# Mutating a nanobody against a clostridial HEPN domain protein

Target, a HEPN domain-containing protein from Clostridia: MSLHRYAIKLNETTASAAVLKCLRLCFPNQSLSQLRTIVQTHSYLYCSDQEKDSADGLQILARLLEHLDRAHLEAELWEEWRGTPSAPWQGRPICREALVQAIQRMRDIYREVLYDTEREVEGVISPEAAADIEKEVSECFP

Starting nanobody: EVQLVESGGGLVQAGGSLRLSCVASGIIFRISAVAWYRQPPGNERDWVATISRGKIYYADSVKGRFTVSRDNAKNTLYLQMNSLEPEDTATYYCWDRLRQIWGQGTLVTVSS

The predicted pose of the binder on its target:
């Protein structure tokens, strides 16, 4: 049912032992054989489904990028769409700033949800409630 | 991949107590805006309580009898139900407002 996703893949397709060892640290639930296939076929290491994973998936992508950067492994980010679940994916590579902006949009949505919830249950938003909301948002999106 | 799973439902005598759990599983950073709803047999889903940013709100029909609490370390929300009445019989659901996901529900039956 996914119609919109973000994804990451490694630039290189050489699945050296050093590369696989590093990737295994990032993906401890995948075998070396699985990781080798993903790297050699230039497939996505991870996809974040916007409908199922929301902001949680985007933050995982950001964490993966940080780990890959520390290991000096270059990666491509992609954003993809499709009109129906049976349609082929269409999309584009995106830069790191685009991922940051996507995370910021989710932060803004989360803020709106918290303010809307407070408004629905209290009718007004007190200064104390606003401060609590902003603290919560900052803790979820550091 | 993120799922909410309710548990703790069952059959209880009027006047009794039950504690329901709502556990968030999958990759999740925290549960912050979650509500308990209930659906009596043959009726619409009714709001029970909401927790948002640690503050808790209750429907008038359950105030003083039901208590919500949260264990952030376990990504679990609880609903302690005391002084249960037959009209509390329902399937209880948790709902994450940010992620727009429902749990599967847990049935509570209160016998007279």
């Amino acid at each position: 049912m996914s119609l919109h996703r973000y994804a990451i893949k490694l630039n290189e397709t050489t699945a050296s032992a050093a590369v696989l060892k590093c990737l295994r640290l990032c993906f401890p639930n995948q075998s070396l054989s699985q990781l080798r296939t993903i790297v050699q076929t230039h497939s996505y290491l991870y996809c974040s489904d916007q409908e199922k994973d929301s902001a949680d998936g985007l933050q995982i992508l950001a964490r993966l990028l940080e780990h890959l950067d520390r290991a000096h492994l270059e990666a491509e980010l992609w954003e993809e769409w499709r009109g129906t679940p049976s349609a082929p994916w269409q999309g584009r590579p995106i830069c790191r700033e685009a991922l940051v902006q996507a995370i910021q949009r989710m932060r803004d949505i989360y803020r709106e949800v918290l303010y809307d919830t407070e408004r629905e249950v209290e009718g007004v938003i007190s200064p104390e409630a606003a401060a609590d909301i902003e603290k919560e948002v900052s803790e979820c999106f550091p | 991949e993120v799922q909410l799973v309710e548990s703790g439902g069952g059959l209880v005598q009027a006047g009794g107590s039950l504690r329901l759990s709502c556990v968030a599983s999958g990759i999740i950073f925290r549960i912050s805006a979650v509500a308990w709803y209930r659906q009596p047999p043959g009726n619409e889903r009714d709001w029970v309580a909401t927790i948002s940013r640690g503050k808790i709100y209750y429907a008038d029909s359950v105030k003083g009898r039901f208590t919500v609490s949260r264990d952030n370390a376990k990504n679990t929300l609880y609903l302690q139900m005391n002084s249960l009445e037959p009209e509390d019989t329902a399937t209880y659901y948790c709902w994450d407002r940010l992620r727009q996901i429902w749990g599967q529900g847990t049935l509570v039956t209160v016998s007279s």

The site is largely helical, with a hydrophobic patch around target Y110, V113 and L114 and many acidic residues. In the binder's CDR1 loop, F29 lies against target D56, Q59 and R63, while R30 pairs with target E136 and E139. In CDR2, R53 forms salt bridges with target E118 and D132. In CDR3, R97 and R99 pair with target E120 and D56, respectively.

All structures and binding effects here are computed predictions, not measurements. Numbering runs sequentially along each chain, without an antibody scheme. Each step mutates the baseline, the best binder so far.

## Step 1: S52→E

Problem: Is binding preserved in the S52→E variant?

Solution: No, predicted binding is reduced. Binder S52, in CDR2, only grazes target L114 and T117, and with glutamate the nanobody cannot be placed reliably. A longer, negative side chain may be unwelcome so near target E118.

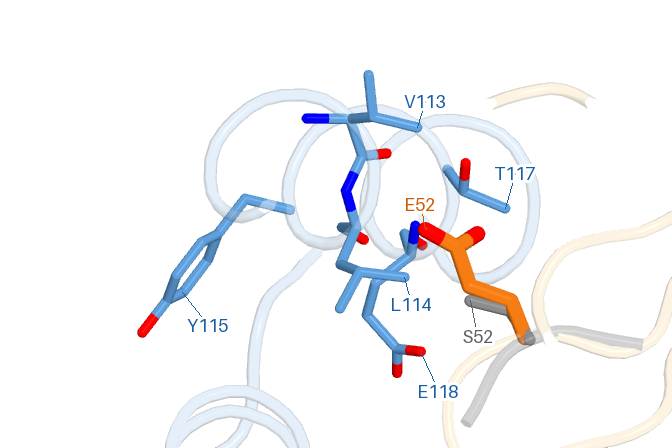
S52→E overlaid on the earlier pose near target L114, T117 and E118, with the old side chain gray, the new orange and target residues blue. In every panel, a dashed line is a polar contact in that particular model; a bond that most other predictions lack is treated as absent in the text.

## Step 2: L98→K

Problem: Should L98→K be avoided?

Solution: Yes, modelled binding drops. Binder L98, in CDR3, rests against target Y110, whereas the lysine variant has no dependable pose. The likely cost is putting a charge on a hydrophobic patch.

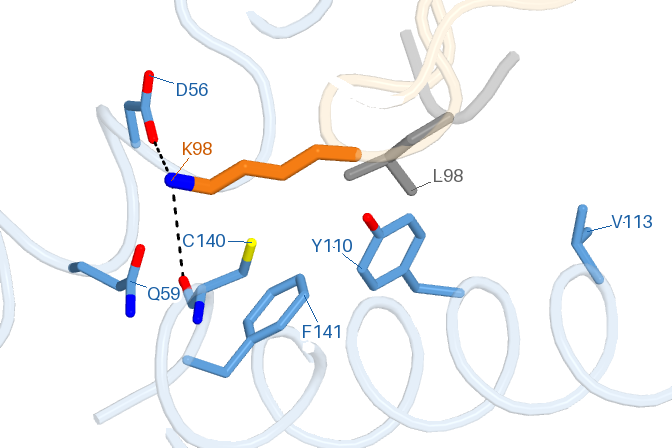
L98→K with target D56, Y110 and V113.

## Step 3: I27→H

Problem: We need a binder at least as good as the baseline. Does I27→H clear that bar?

Solution: Yes, it roughly matches it in the prediction. Both side chains at this CDR1 position lean on target I60, which suggests an undemanding contact. With no clear gain, we keep isoleucine.

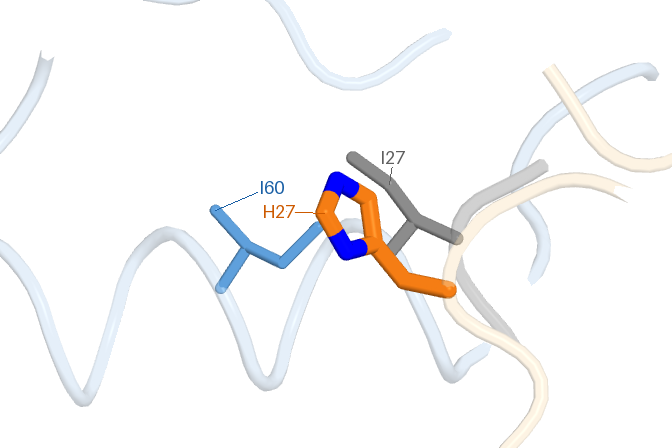
I27→H beside target I60.

## Step 4: L98→E

Problem: What happens to binding if we go with L98→E?

Solution: It is expected to weaken. Leucine's packing against target Y110 again gives way to an uncertain pose. Since both charges fare poorly, leucine's nonpolar character is probably what matters.

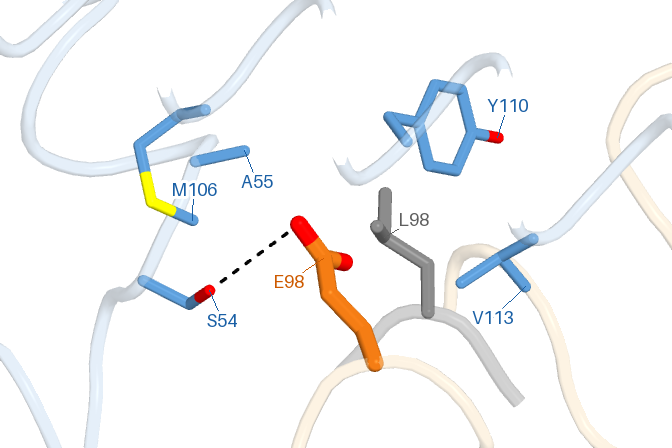
L98→E with target M106, Y110 and V113.

## Step 5: R97→K

Problem: The claim is that R97→K binds better than the baseline. Agree or disagree?

Solution: Disagree; it is predicted to bind worse. Besides its salt bridge to target E120, binder R97 lies along target V113 and T117 and hydrogen-bonds to the latter. The lysine variant finds no convincing placement. Charge alone seems insufficient: arginine's broad guanidinium group can bond in several directions.

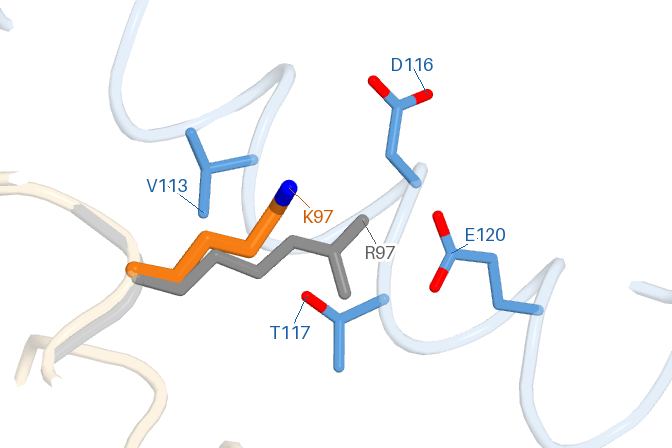
R97→K overlaid on the earlier pose, with target V113, T117 and E120.

## Step 6: I28→T

Problem: Does binding survive I28→T?

Solution: It survives and improves greatly in the model. Binder I28, in CDR1, hardly reaches target D56, but threonine hydrogen-bonds to it through both backbone and side chain. A small hydroxyl donor plausibly suits this carboxylate better than a hydrocarbon does. Nearby, binder R30 trades its salt bridge with target E136 for a hydrogen bond to target Q59. This becomes the baseline.

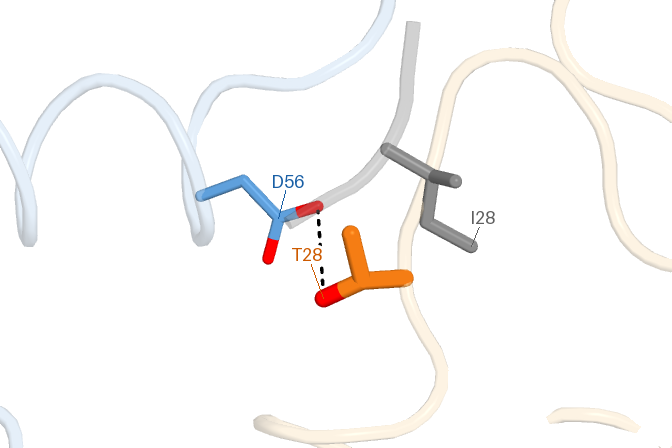
I28→T beside target D56, with the old binder overlaid on the new pose.

## Step 7: R53→Y

Problem: Should we steer clear of R53→Y?

Solution: On this baseline, yes: computed binding falls. Tyrosine keeps arginine's packing against target L114, D132, I133 and E136, but loses the salt bridges to target E118 and D132. Binder T28 also loses its bonds to target D56. A new salt bridge from binder K55 to target E118 apparently cannot compensate.

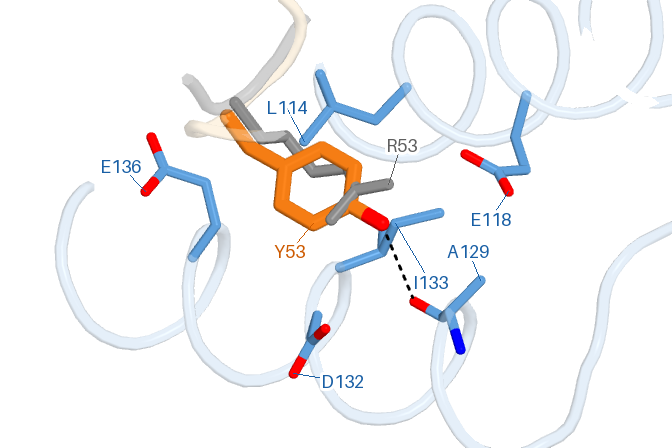
R53→Y among target L114, E118, D132 and E136.

## Step 8: A33→P/S52→T/Q100→K

Problem: Is A33→P/S52→T/Q100→K at least as good as the baseline?

Solution: Yes, and it is predicted to surpass it. Binder A33 (CDR1) and S52 only skim the surface, whereas P33 packs against target V113 and T52 against target L114. Binder position 100 (CDR3) makes no lasting contact before or after. Better filling of the hydrophobic patch may explain the gain, but we cannot credit any single mutation.

The contacts also rearrange: the backbones of binder R30 and I31 replace T28 in bonding to target D56, and binder R53 loses its salt bridge to target E118. All three mutations carry forward.

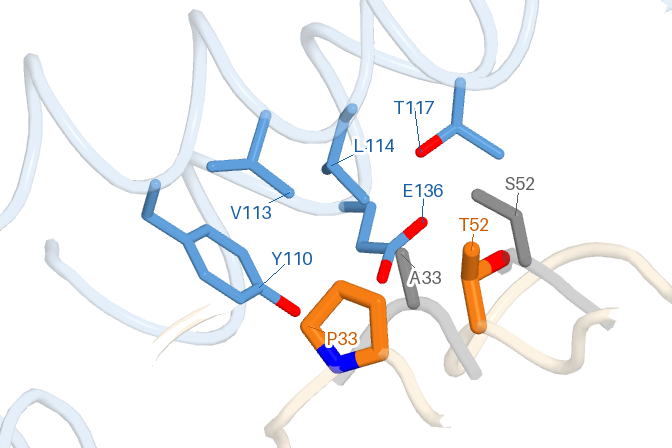
A33→P/S52→T with target Y110, V113 and L114.

## Step 9: R53→Y

Problem: What does R53→Y do to binding on this baseline?

Solution: Predicted binding improves. Binder R53 now sits against target E136 and C140, with a backbone bond to the former. Tyrosine keeps these contacts, packs against target E139, and bonds to target R63 through its side chain and target Y110 through its backbone. Binder T28 also gains bonds to target K52, D53 and D56.

The reversal from step 7 probably arises because arginine no longer has salt bridges to lose. A rejected mutation can deserve another try once its surroundings change. Y53 joins the baseline.

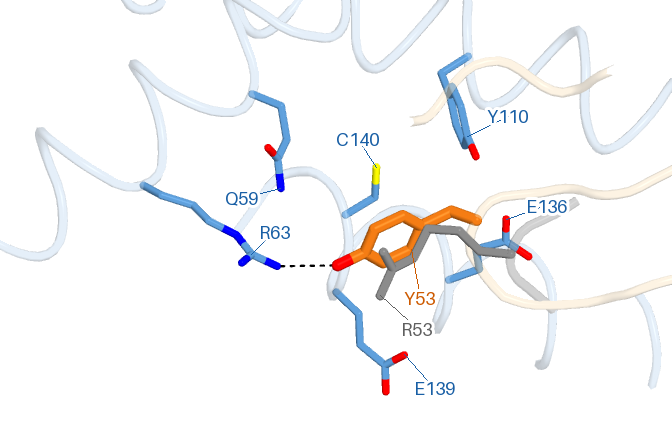
R53→Y among target R63, Y110, E136, E139 and C140.

## Step 10: Y53→F/G54→W/Y57→L

Problem: Suppose someone calls Y53→F/G54→W/Y57→L a better binder than the baseline. Do you agree?

Solution: Disagree; modelled binding is far worse. All three lie in CDR2. Binder F53 lacks the hydroxyl that bonds to target R63. Binder W54 lies against target D132 and I133, without glycine's backbone bond to target E136. Binder L57 still touches target V121 but loses the bond to target E118. Trading hydrogen bonds for nonpolar packing seems costly, though the blame cannot be divided.

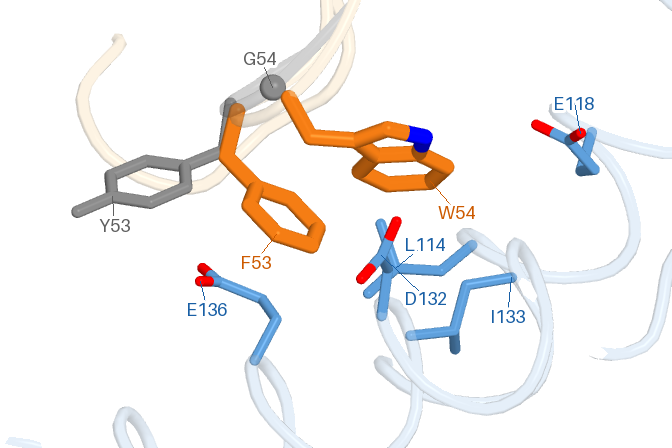
Y53→F/G54→W near target D132, I133 and E136, with the old binder overlaid on the new pose.

## Step 11: R99→L

Problem: Does the R99→L variant retain binding?

Solution: No, predicted binding is sharply reduced. In the baseline, binder R99 hydrogen-bonds to the backbone of target K52. Leucine's side chain cannot, and only brushes target E51, K52 and S54. The bond from binder T28 to target D53 also disappears. This polar loop appears to need a long hydrogen-bond donor.

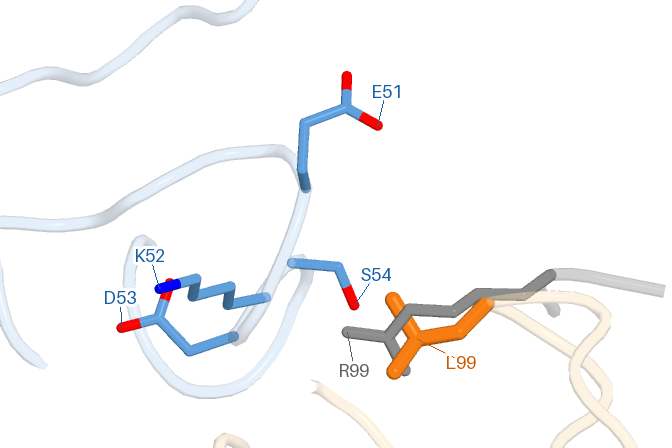
R99→L beside target E51, K52, D53 and S54.

## Step 12: F29→S/G54→A/R99→E

Problem: Is F29→S/G54→A/R99→E one to avoid?

Solution: Yes, computed binding drops steeply. Binder S29 bonds to target D56 through its side chain, where F29 uses its backbone. Binder A54 keeps the backbone bond to target E136 and adds packing. Binder E99 loses the bond to target K52 and finds no steady partner. Step 11 makes the missing arginine a reasonable suspect, but the other mutations may contribute.

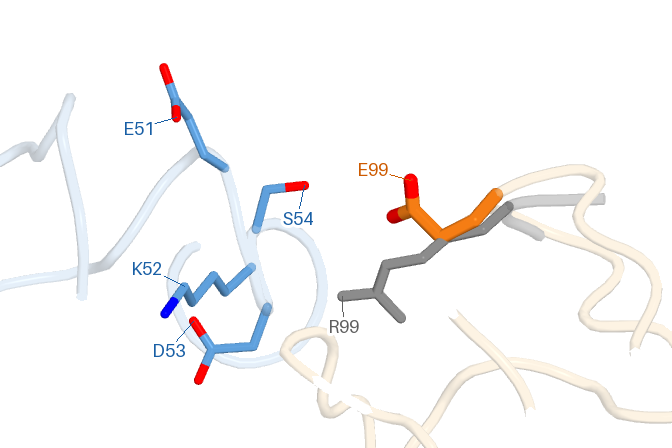
R99→E beside target E51, K52, D53 and S54.

## Step 13: I27→Q

Problem: We need to match the baseline or beat it. Does I27→Q manage that?

Solution: No, it is expected to fall short. Binder I27 by now scarcely meets target E51 and K52. Glutamine settles against the latter, but binder T28 loses its bonds to target K52, D53 and D56. The added contact seems to come at its neighbour's expense.

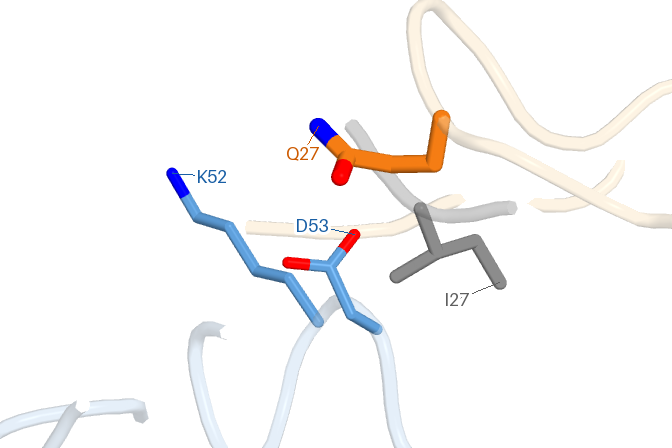
I27→Q near target K52 and D53, with the old binder overlaid on the new pose.

## Step 14: K55→W

Problem: How does binding respond to K55→W?

Solution: It becomes much weaker in the prediction. Binder K55, in CDR2, has only marginal contact with target E118 and E136, yet the tryptophan variant has no trustworthy pose. The contacts do not explain so large a loss; added bulk or lost long-range attraction might.

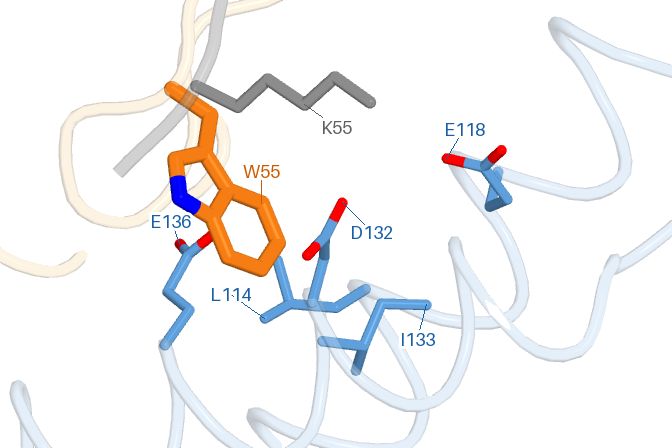
K55→W overlaid on the earlier pose near target E118, D132 and E136.

## Step 15: Y57→F

Problem: Agree or disagree: Y57→F binds better than the baseline?

Solution: Disagree; it is modelled to bind worse. Phenylalanine keeps the ring against target T117 and V121 but loses the hydrogen bond to target E118. Some CDR1 bonds to target D56 go too. Since only the hydroxyl differs, that group evidently contributes.

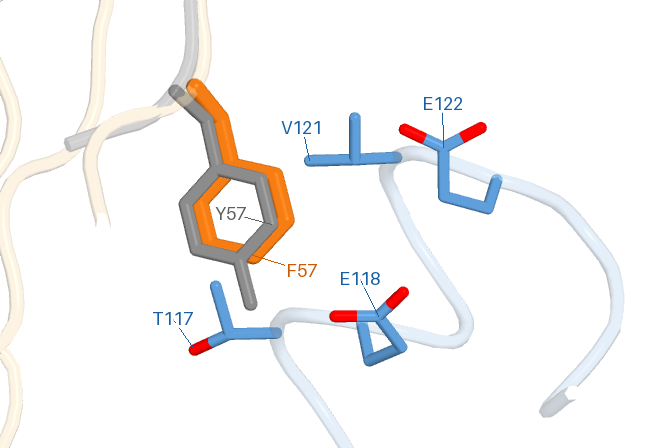
Y57→F with target T117, E118 and V121.

## Step 16: P33→V

Problem: Is binding maintained with P33→V?

Solution: No, predicted binding declines. Both residues pack against target Y110 and V113, but with valine, binder T28 loses bonds to target K52 and D53, and binder F29 to target D56. Proline's constrained backbone may help hold CDR1 in shape.

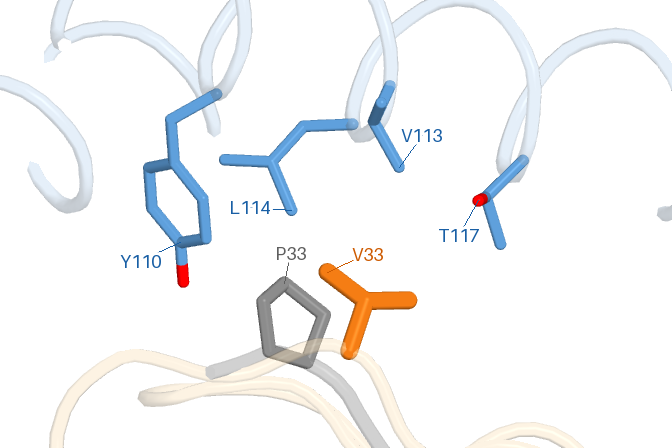
P33→V with target Y110 and V113.

## The design with I28→T/A33→P/S52→T/R53→Y/Q100→K

The best design is the one from step 9. It has a confidently modelled interface and is predicted to bind far better than the start.

Final sequence: EVQLVESGGGLVQAGGSLRLSCVASGITFRISPVAWYRQPPGNERDWVATITYGKIYYADSVKGRFTVSRDNAKNTLYLQMNSLEPEDTATYYCWDRLRKIWGQGTLVTVSS

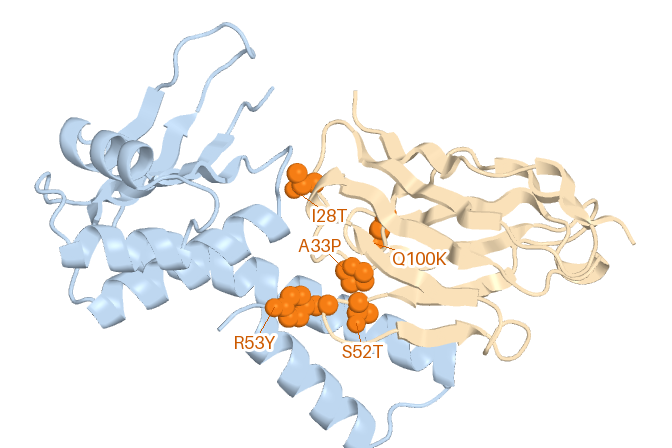
The final complex, with the target pale blue, the binder pale orange and side chains that differ from the start as orange spheres.

What does this target want? In CDR1, the predictions favor a small hydroxyl side chain, T28, facing target D53 and D56, with binder residues 29 to 31 adding backbone bonds to the latter. Against the hydrophobic patch they favor compact binder residues, P33 and T52, although these arrive together with K100.

In CDR2, they favor aromatic rings that also hydrogen-bond: Y57 toward target E118, and Y53 toward target R63 once the step 8 mutations are present. In CDR3, they favor arginines, R97 for target T117 and E120 and R99 for the backbone of target K52.

On the baselines tried, the predictions argue against lysine or glutamate at binder position 98, glutamate at 52, glutamine at 27 and tryptophan at 55. They also discourage swaps that look conservative, such as R97→K, Y57→F and P33→V, which keep charge or packing but give up bonding groups or rigidity.